The target was a PRD domain-containing protein from Bacillaceae.

Target sequence: MVQVQERLKILLEANVITKEASKIAAEAADRLGAQAPQAPLDMLITHLATALTRLERGEELEAPPESMFKEVQQSVYLQNAMEEIRWVENRLGSILPEKEQKFLQLHYVSNFQQMGGRSL

Starting minibinder: SRRRRRRRIARALARLSPEERRELRNLARRFPRRLVEEFIREFVGDLGAPLRPDDAEDAEAVREFADELFRR

Predicted structure:
């Protein structure tokens, strides 16, 4: 019964994320629909909201070399993940730093893989 | 203080739901260990317990957790 809205509320009340990050993250969750598996979705939305908050606060995420994400780049779901990330960037009005994009790709690919076992 | 930090990280990892642990195991089946370790670092940080990348105790905590995920 843990829902995306409750996760975001907890993070917002703890000042881990901002209101704008919470709003965008909730909209991103709605795009995936009711078929999204709960735990991968909660993990994705946590990262997205904190990533947007880091961007708003001028903070940087330390990230591994991009070669470490090779298996993510080879996923059949990468294009779906990139479509969602493009939506986030359009909604935000700016480009996400590459470090944030790589982890988002991993999160989205994982979600779509769980959903893809049921054919979207 | 080292002991307190180790317990804080262990507590953050212990708060993962059974479903979240299952998702991490799914990741461990699909992706190389070093990528999964970076995912763990990112996710623990998102839960409010940011790991220091240059801290040997933090790196050891992540490796120990990953050992359990990759044990089959």
């Amino acid at each position: 019964m843990v829902q995306v809205q409750e996760r975001l509320k907890i993070l917002l009340e703890a000042n881990v994320i901002t209101k704008e990050a919470s709003k965008i993250a909730a909209e991103a969750a709605d795009r995936l629909g009711a078929q999204a598996p709960q735990a991968p979705l909660d993990m994705l939305i946590t990262h997205l909201a904190t990533a947007l908050t880091r961007l708003e606060r001028g903070e940087e995420l330390e990230a591994p070399p991009e070669s470490m994400f090779k298996e993510v780049q080879q996923s059949v779901y990468l294009q779906n993940a990139m479509e969602e990330i493009r939506w986030v960037e359009n909604r935000l009005g700016s480009i996400l730093p590459e470090k944030e994009q790589k982890f988002l790709q991993l999160h989205y690919v994982s979600n779509f893989q769980q959903m893809g076992g049921r054919s979207l | 203080s080292r002991r307190r930090r180790r317990r804080r990280i262990a507590r953050a990892l212990a708060r993962l739901s059974p479903e979240e642990r299952r998702e991490l195991r799914n990741l461990a089946r699909r992706f190389p260990r070093r990528l999964v370790e970076e995912f763990i670092r990112e996710f623990v940080g998102d839960l409010g317990a940011p790991l220091r990348p240059d801290d040997a105790e933090d790196a050891e905590a992540v490796r120990e957790f990953a050992d359990e995920l990759f044990r089959r």

Every structure and every change in binding described here came from computation, not measurement.

The first mutant combined E42Q and P53H, and predicted affinity rose. In the binder's third helix, Glu42 had hydrogen-bonded to the target's His47 and His107. Gln42 instead bonded to the backbone of target Glu62 and lay against Leu61, keeping a contact with Phe103. In the following loop, Pro53 had only rested on Glu62, whereas His53 hydrogen-bonded to it. Removing an acid and adding hydrogen-bond donors probably suited this acidic spot, though neither swap was tested alone. Both were kept.

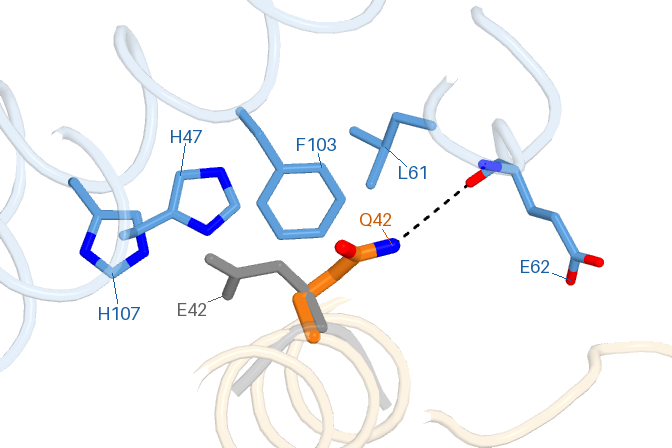
E42Q, with the old side chain in gray, the new one in orange, and target His47, Leu61, Glu62, Phe103 and His107 in blue. Dashes in these pictures mark polar contacts in a single prediction; the text counts only contacts that most of the models share.

Adding E23Y, A49V and L51R strengthened predicted binding again. On the binder's second helix, Tyr23 traded glutamate's hydrogen bonds to target Ser110 and Gln114 for packing against them, and still covered Pro40 and Met43. In the loop, Arg51 formed a salt bridge with target Glu62 where leucine had made no lasting contact, while position 49 stayed off the target. The ring, the charge pair or both may have outweighed the loss of binder Glu20's salt bridge to target Arg7. This became the best design so far.

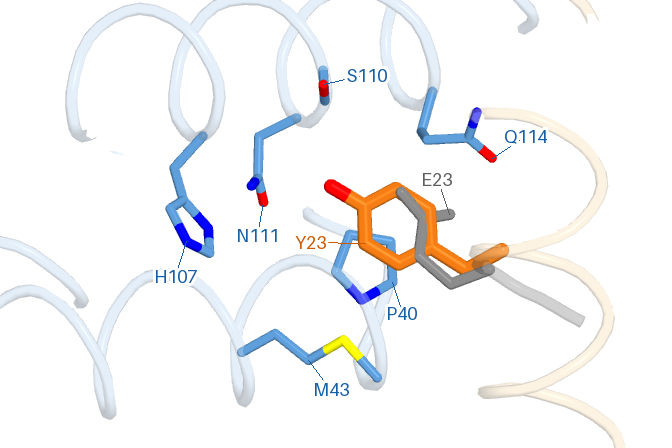
E23Y beside target Pro40, Met43, Ser110 and Gln114.

With F31K, F39D and F43W, predicted affinity fell sharply, and no reliable binding arrangement emerged. Binder Phe31 had lain on target Glu71, Val72 and Leu106, Phe39 on Met43, Phe103, Leu106 and His107, and Phe43 on Met43. Two charges and a larger ring plausibly disrupted this mostly nonpolar packing, but the blame could not be divided. The swaps were dropped.

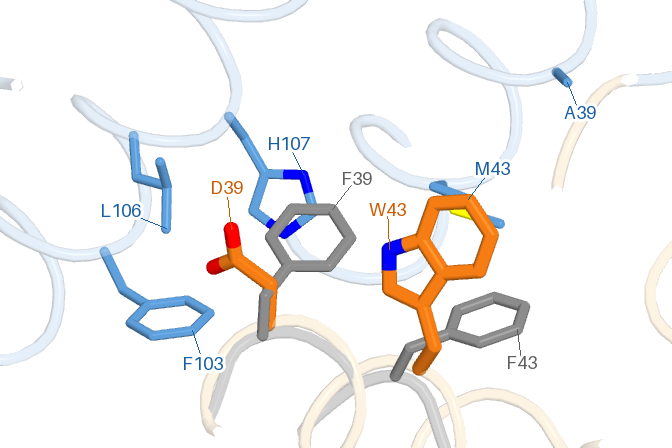
F39D and F43W laid onto the earlier design's pose, near target Met43, Phe103, Leu106 and His107.

L24F, R52P and H53Q together left predicted binding about where it was. Binder Phe24 sat on target Met43 just as leucine had. The loop lost His53's hydrogen bond and Arg52's faint contact, both with target Glu62, while binder Glu19 gained bonds to the backbone of target Gln38 and Ala39. Gains and losses may have cancelled, and the mutant was set aside.

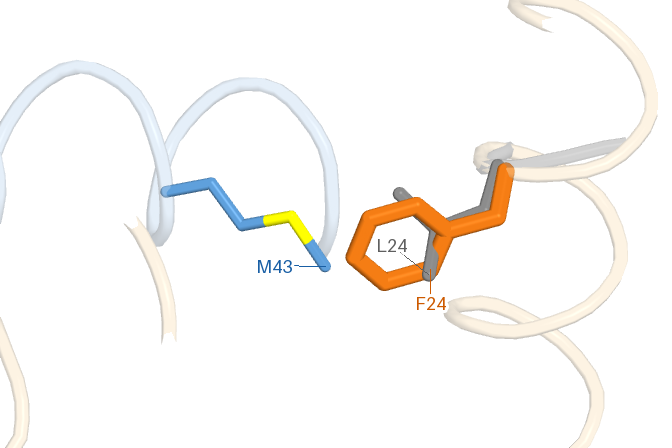
L24F next to target Met43.

The pair Y23W and L35I was expected to hurt badly, and the complex could not be modelled with confidence. Binder Tyr23 had fitted among target Pro40, Met43, Ser110 and Gln114, and Leu35, in the third helix, against Met68, Phe69 and Leu106. Tryptophan may have been too bulky, or isoleucine's branching awkward in a helix. Neither was kept.

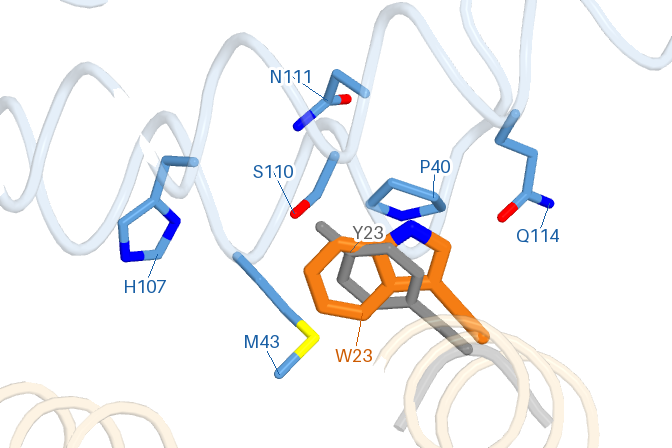
Y23W among target Pro40, Met43, Ser110 and Gln114.

Y23R with F43Y weakened predicted binding. Of the target residues that binder Tyr23 had covered, Arg23 reached only Pro40, and binder Asn26 lost a hydrogen bond to target Gln114. Tyr43 stayed on target Met43 and added contact with Thr46 and a hydrogen bond to Arg7. A flexible, charged chain was probably a poor substitute for the ring at 23, although a cost at 43 could not be excluded. The best design so far stood.

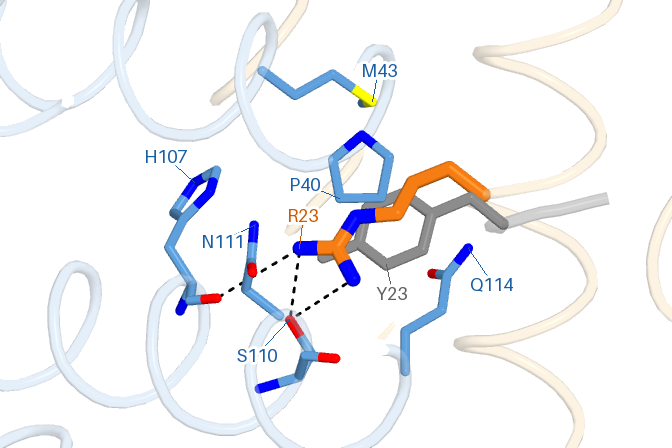
Y23R with target Pro40, Met43, Ser110 and Gln114.

When E20M accompanied Y23W, predicted affinity dropped steeply, with no dependable placement of the binder. Its Glu20 had rested on target Ala39 and Met43, about a helical turn from Tyr23. Tryptophan at 23 had now appeared in two heavy losses, which suggested a poor fit, but losing the acid at 20 could also have mattered. Both swaps were discarded.

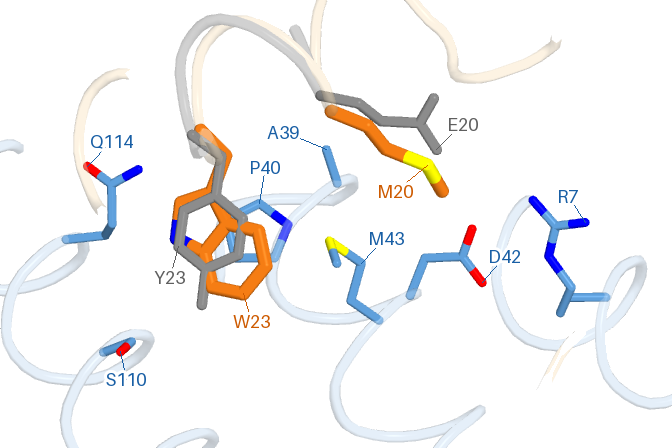
Y23W and E20M near target Arg7, Ala39, Pro40, Met43 and Ser110.

R5L made no real difference to predicted binding. Neither arginine nor leucine at this position in the binder's first helix held on to the target, so the arginine stayed.

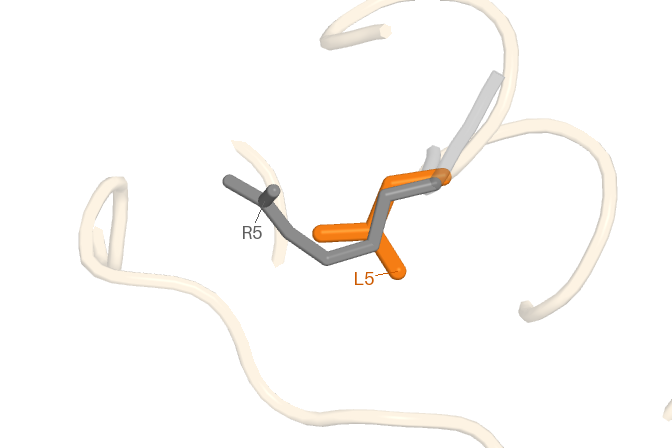
R5L, with no target residue close enough to draw.

The single swap L35D raised predicted affinity. The binder shifted, and in place of leucine's contacts with target Met68, Phe69 and Leu106, Asp35 lay against Pro65 and hydrogen-bonded to both the side chain and backbone of Ser67. A short carboxylate is well suited to accepting such bonds near the start of a helix. Binder Glu20 also regained its salt bridge to target Arg7, Arg30 paired with target Glu71, and Tyr23 bonded to target Ser110, while a few other contacts lapsed. The benefit may therefore have come from the whole repositioning. This mutant became the best design so far.

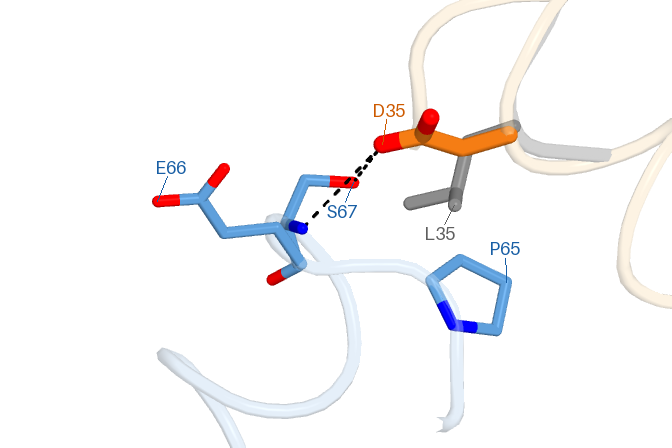
L35D near target Pro65, Glu66 and Ser67, with the old binder laid onto the new pose.

Predicted affinity held level with A10L, D58E and A66L. These positions in the binder's first and fourth helices had no steady contact with the target before or after, and the swaps were not adopted.

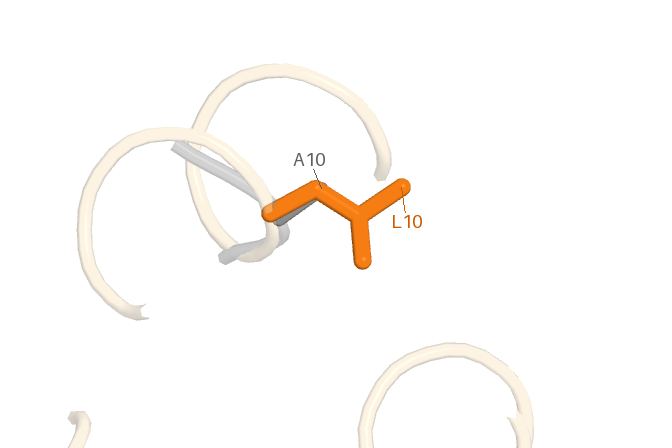
A10L, with no target residue within drawing range.

R8A, V36I and E38Q also left predicted binding essentially unchanged. Binder position 8 stayed clear of the target, and Ile36 only grazed target Met68, as valine had. Gln38 kept glutamate's contact with target Pro65 while removing a negative charge close to Glu62. Relieving that repulsion brought no visible net benefit, and none of the three was retained.

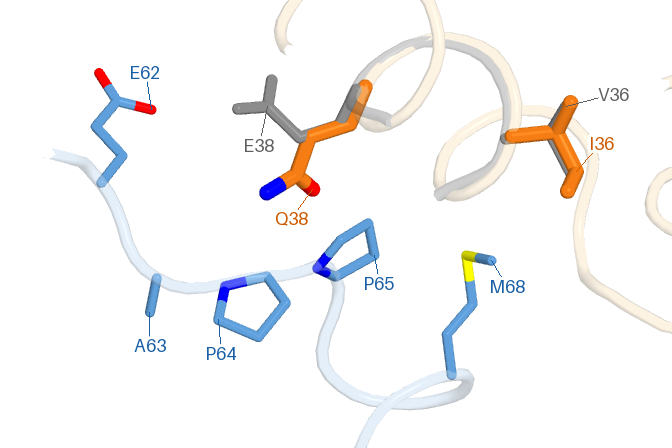
E38Q and V36I near target Glu62, Pro65 and Met68.

E20K alone made predicted binding much weaker. Binder Glu20 had formed a salt bridge with target Arg7 while sitting near the like-charged Asp42. Lys20 reversed this, pairing with Asp42 but bringing a positive charge up to Arg7. Farther away, binder Asp35 lost its bond to the backbone of target Ser67, and Phe43 left target Thr46. Arg7 seemed to be the more important charge to complement, and the glutamate stayed.

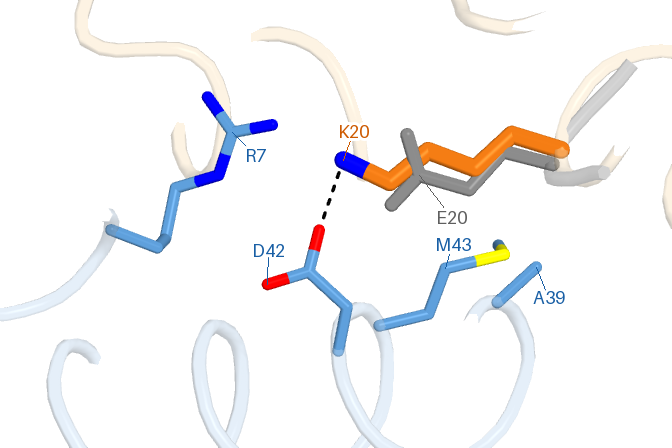
E20K with target Arg7, Ala39, Asp42 and Met43.

A large fall in predicted affinity followed E19I, D46N and G48L, and no trustworthy complex was obtained. Binder Glu19 and Gly48 had merely brushed target Ala39 and Val16, respectively. Asp46, however, had hydrogen-bonded to target His47 and Thr50 and formed a salt bridge with Arg54, which neutral asparagine cannot do. That was a plausible cause, though replacing a loop glycine could also have strained the backbone. The mutant was rejected.

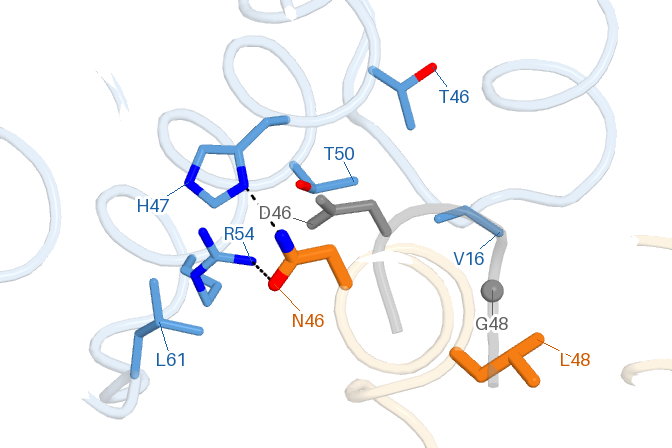
D46N and G48L near target Val16, His47, Thr50 and Arg54.

On its own, V36I was expected neither to help nor to hurt. The extra methyl group gave binder Ile36 fuller contact with target Met68, but binder Pro32 and Asp35 loosened their hold on target Ser67, perhaps offsetting it. Valine remained.

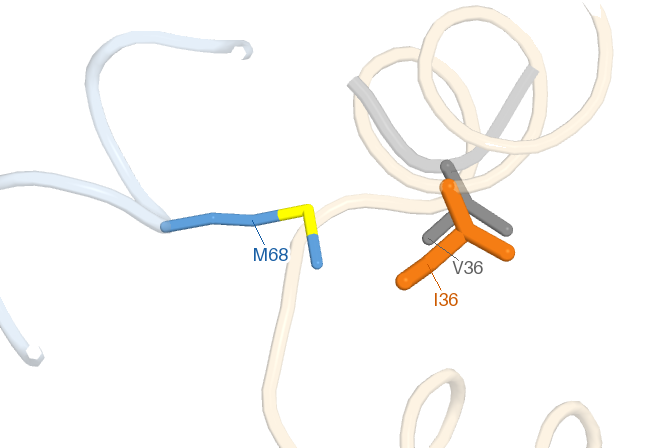
V36I beside target Met68.

With A61G, predicted binding stayed about the same. This site in the binder's fourth helix made no lasting target contact with or without its methyl group, and the swap was not kept.

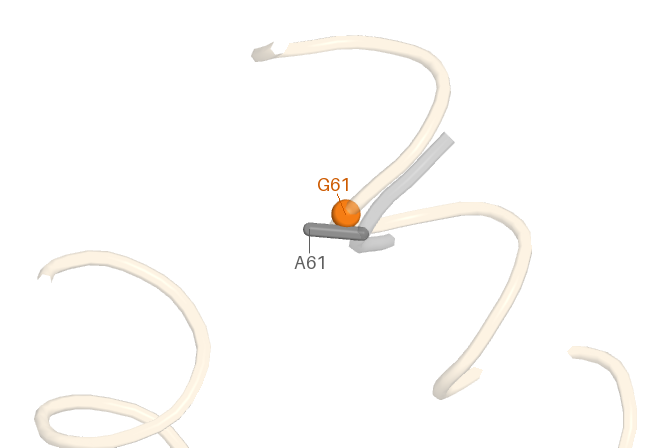
A61G, with no target residue near enough to show.

G45T had no appreciable effect on predicted affinity. Although it lay next to Asp46 in the binder's third helix, neither glycine nor threonine engaged the target. The best design so far was unchanged.

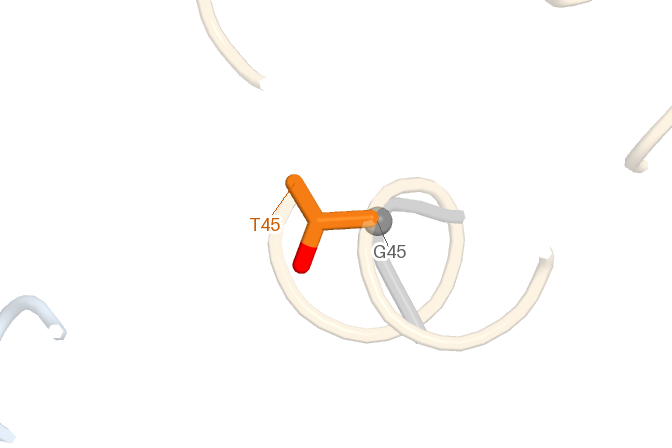
G45T, with no target residue close enough to appear.

Combining E38W, F39I and G48V was expected to hurt severely, and it left the binder's position uncertain. Its Phe39 had spanned target Met43, Met68, Phe103, Leu106 and His107, a patch that the smaller isoleucine probably could not fill. Yet tryptophan also added bulk where Glu38 had met target Pro65, and the loop glycine near target Val16 was again replaced, so no single cause stood out. All three were dropped.

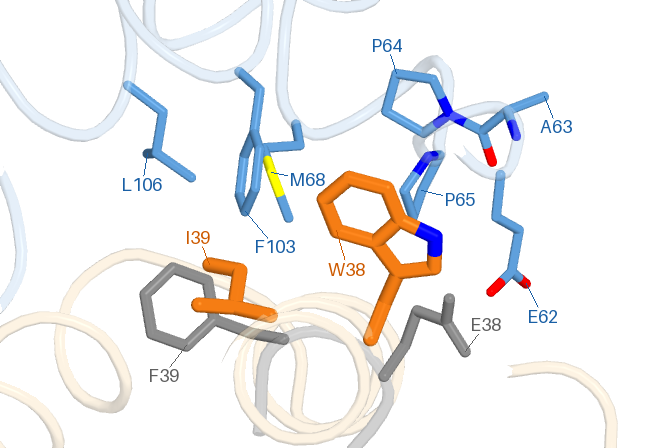
F39I and E38W near target Glu62, Pro65, Met68, Phe103 and Leu106.

Predicted binding was weaker with F43H and L47Q. Binder His43 still touched target Met43 but lost phenylalanine's contact with Thr46. Gln47 hydrogen-bonded to target Arg7, against which leucine had packed. This end of the third helix appeared to favor nonpolar contact over the added polarity, and the mutant was not carried forward.

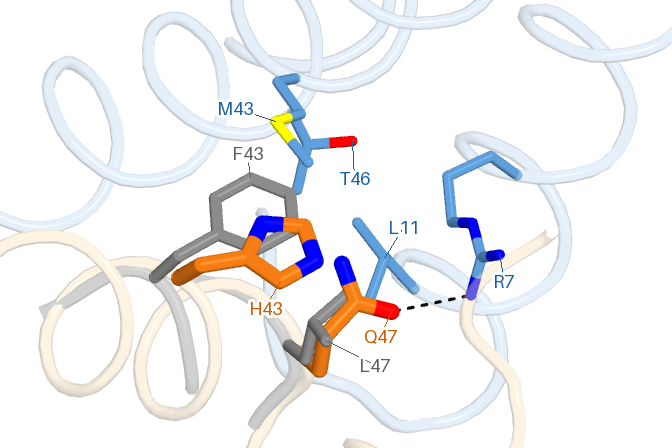
L47Q and F43H near target Arg7, Leu11, Met43 and Thr46.

N26E with F43E lowered predicted affinity greatly. Binder Glu26 gained a hydrogen bond to target Gln114 where asparagine had no steady contact. Glu43 bonded to target His47 and His107 but gave up the ring's packing on Met43 and Thr46, and the binder's grip on target Ser67 loosened. The new bonds probably could not repay the lost packing and the cost of partly burying a charge. Neither swap was kept.

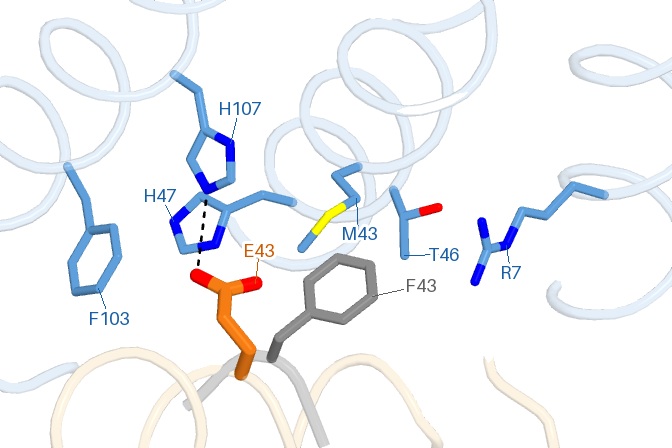
F43E among target Met43, Thr46, His47 and His107.

The best design overall was thus the one reached with L35D, carrying E23Y, L35D, E42Q, A49V, L51R and P53H. Its interface was confidently modelled, and its predicted binding was far stronger than that of the starting design.

Final sequence: SRRRRRRRIARALARLSPEERRYLRNLARRFPRRDVEEFIRQFVGDLGVPRRHDDAEDAEAVREFADELFRR

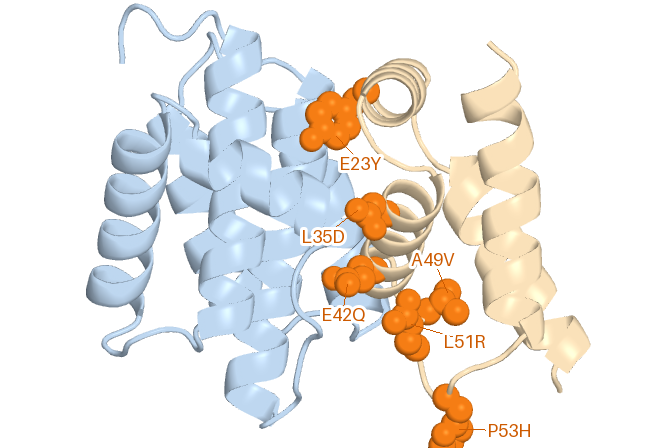
The whole final complex, with the target in pale blue, the binder in pale orange and side chains that differ from the start as orange spheres.

Taken together, the predictions favored an aromatic center on the binder: Phe39 over the target's Met43, Met68, Phe103, Leu106 and His107, Phe43 on Met43 and Thr46, and Tyr23 against Pro40, Met43 and Ser110. Beside these, binder Phe31 covered target Met68 and Glu71, and Leu47 lay on target Arg7.

Around that center, they favored polar side chains matched to particular target partners. These were Glu20 for the target's Arg7, Asp35 for its Ser67, Asp46 for its His47, Thr50 and Arg54, and Arg30 and Arg51 for its Glu71 and Glu62, respectively, with neutral Gln42 against its Phe103. The evidence was most direct at binder positions 20 and 35, where single swaps changed predicted binding.

The clearest thing to avoid was a positive charge at position 20, next to target Arg7. Mutants that replaced Tyr23, Phe39, Phe43, Asp46 or Gly48 also had lower predicted affinity, though always with other swaps present. Changes away from the target, in the binder's first and fourth helices, offered no predicted gain.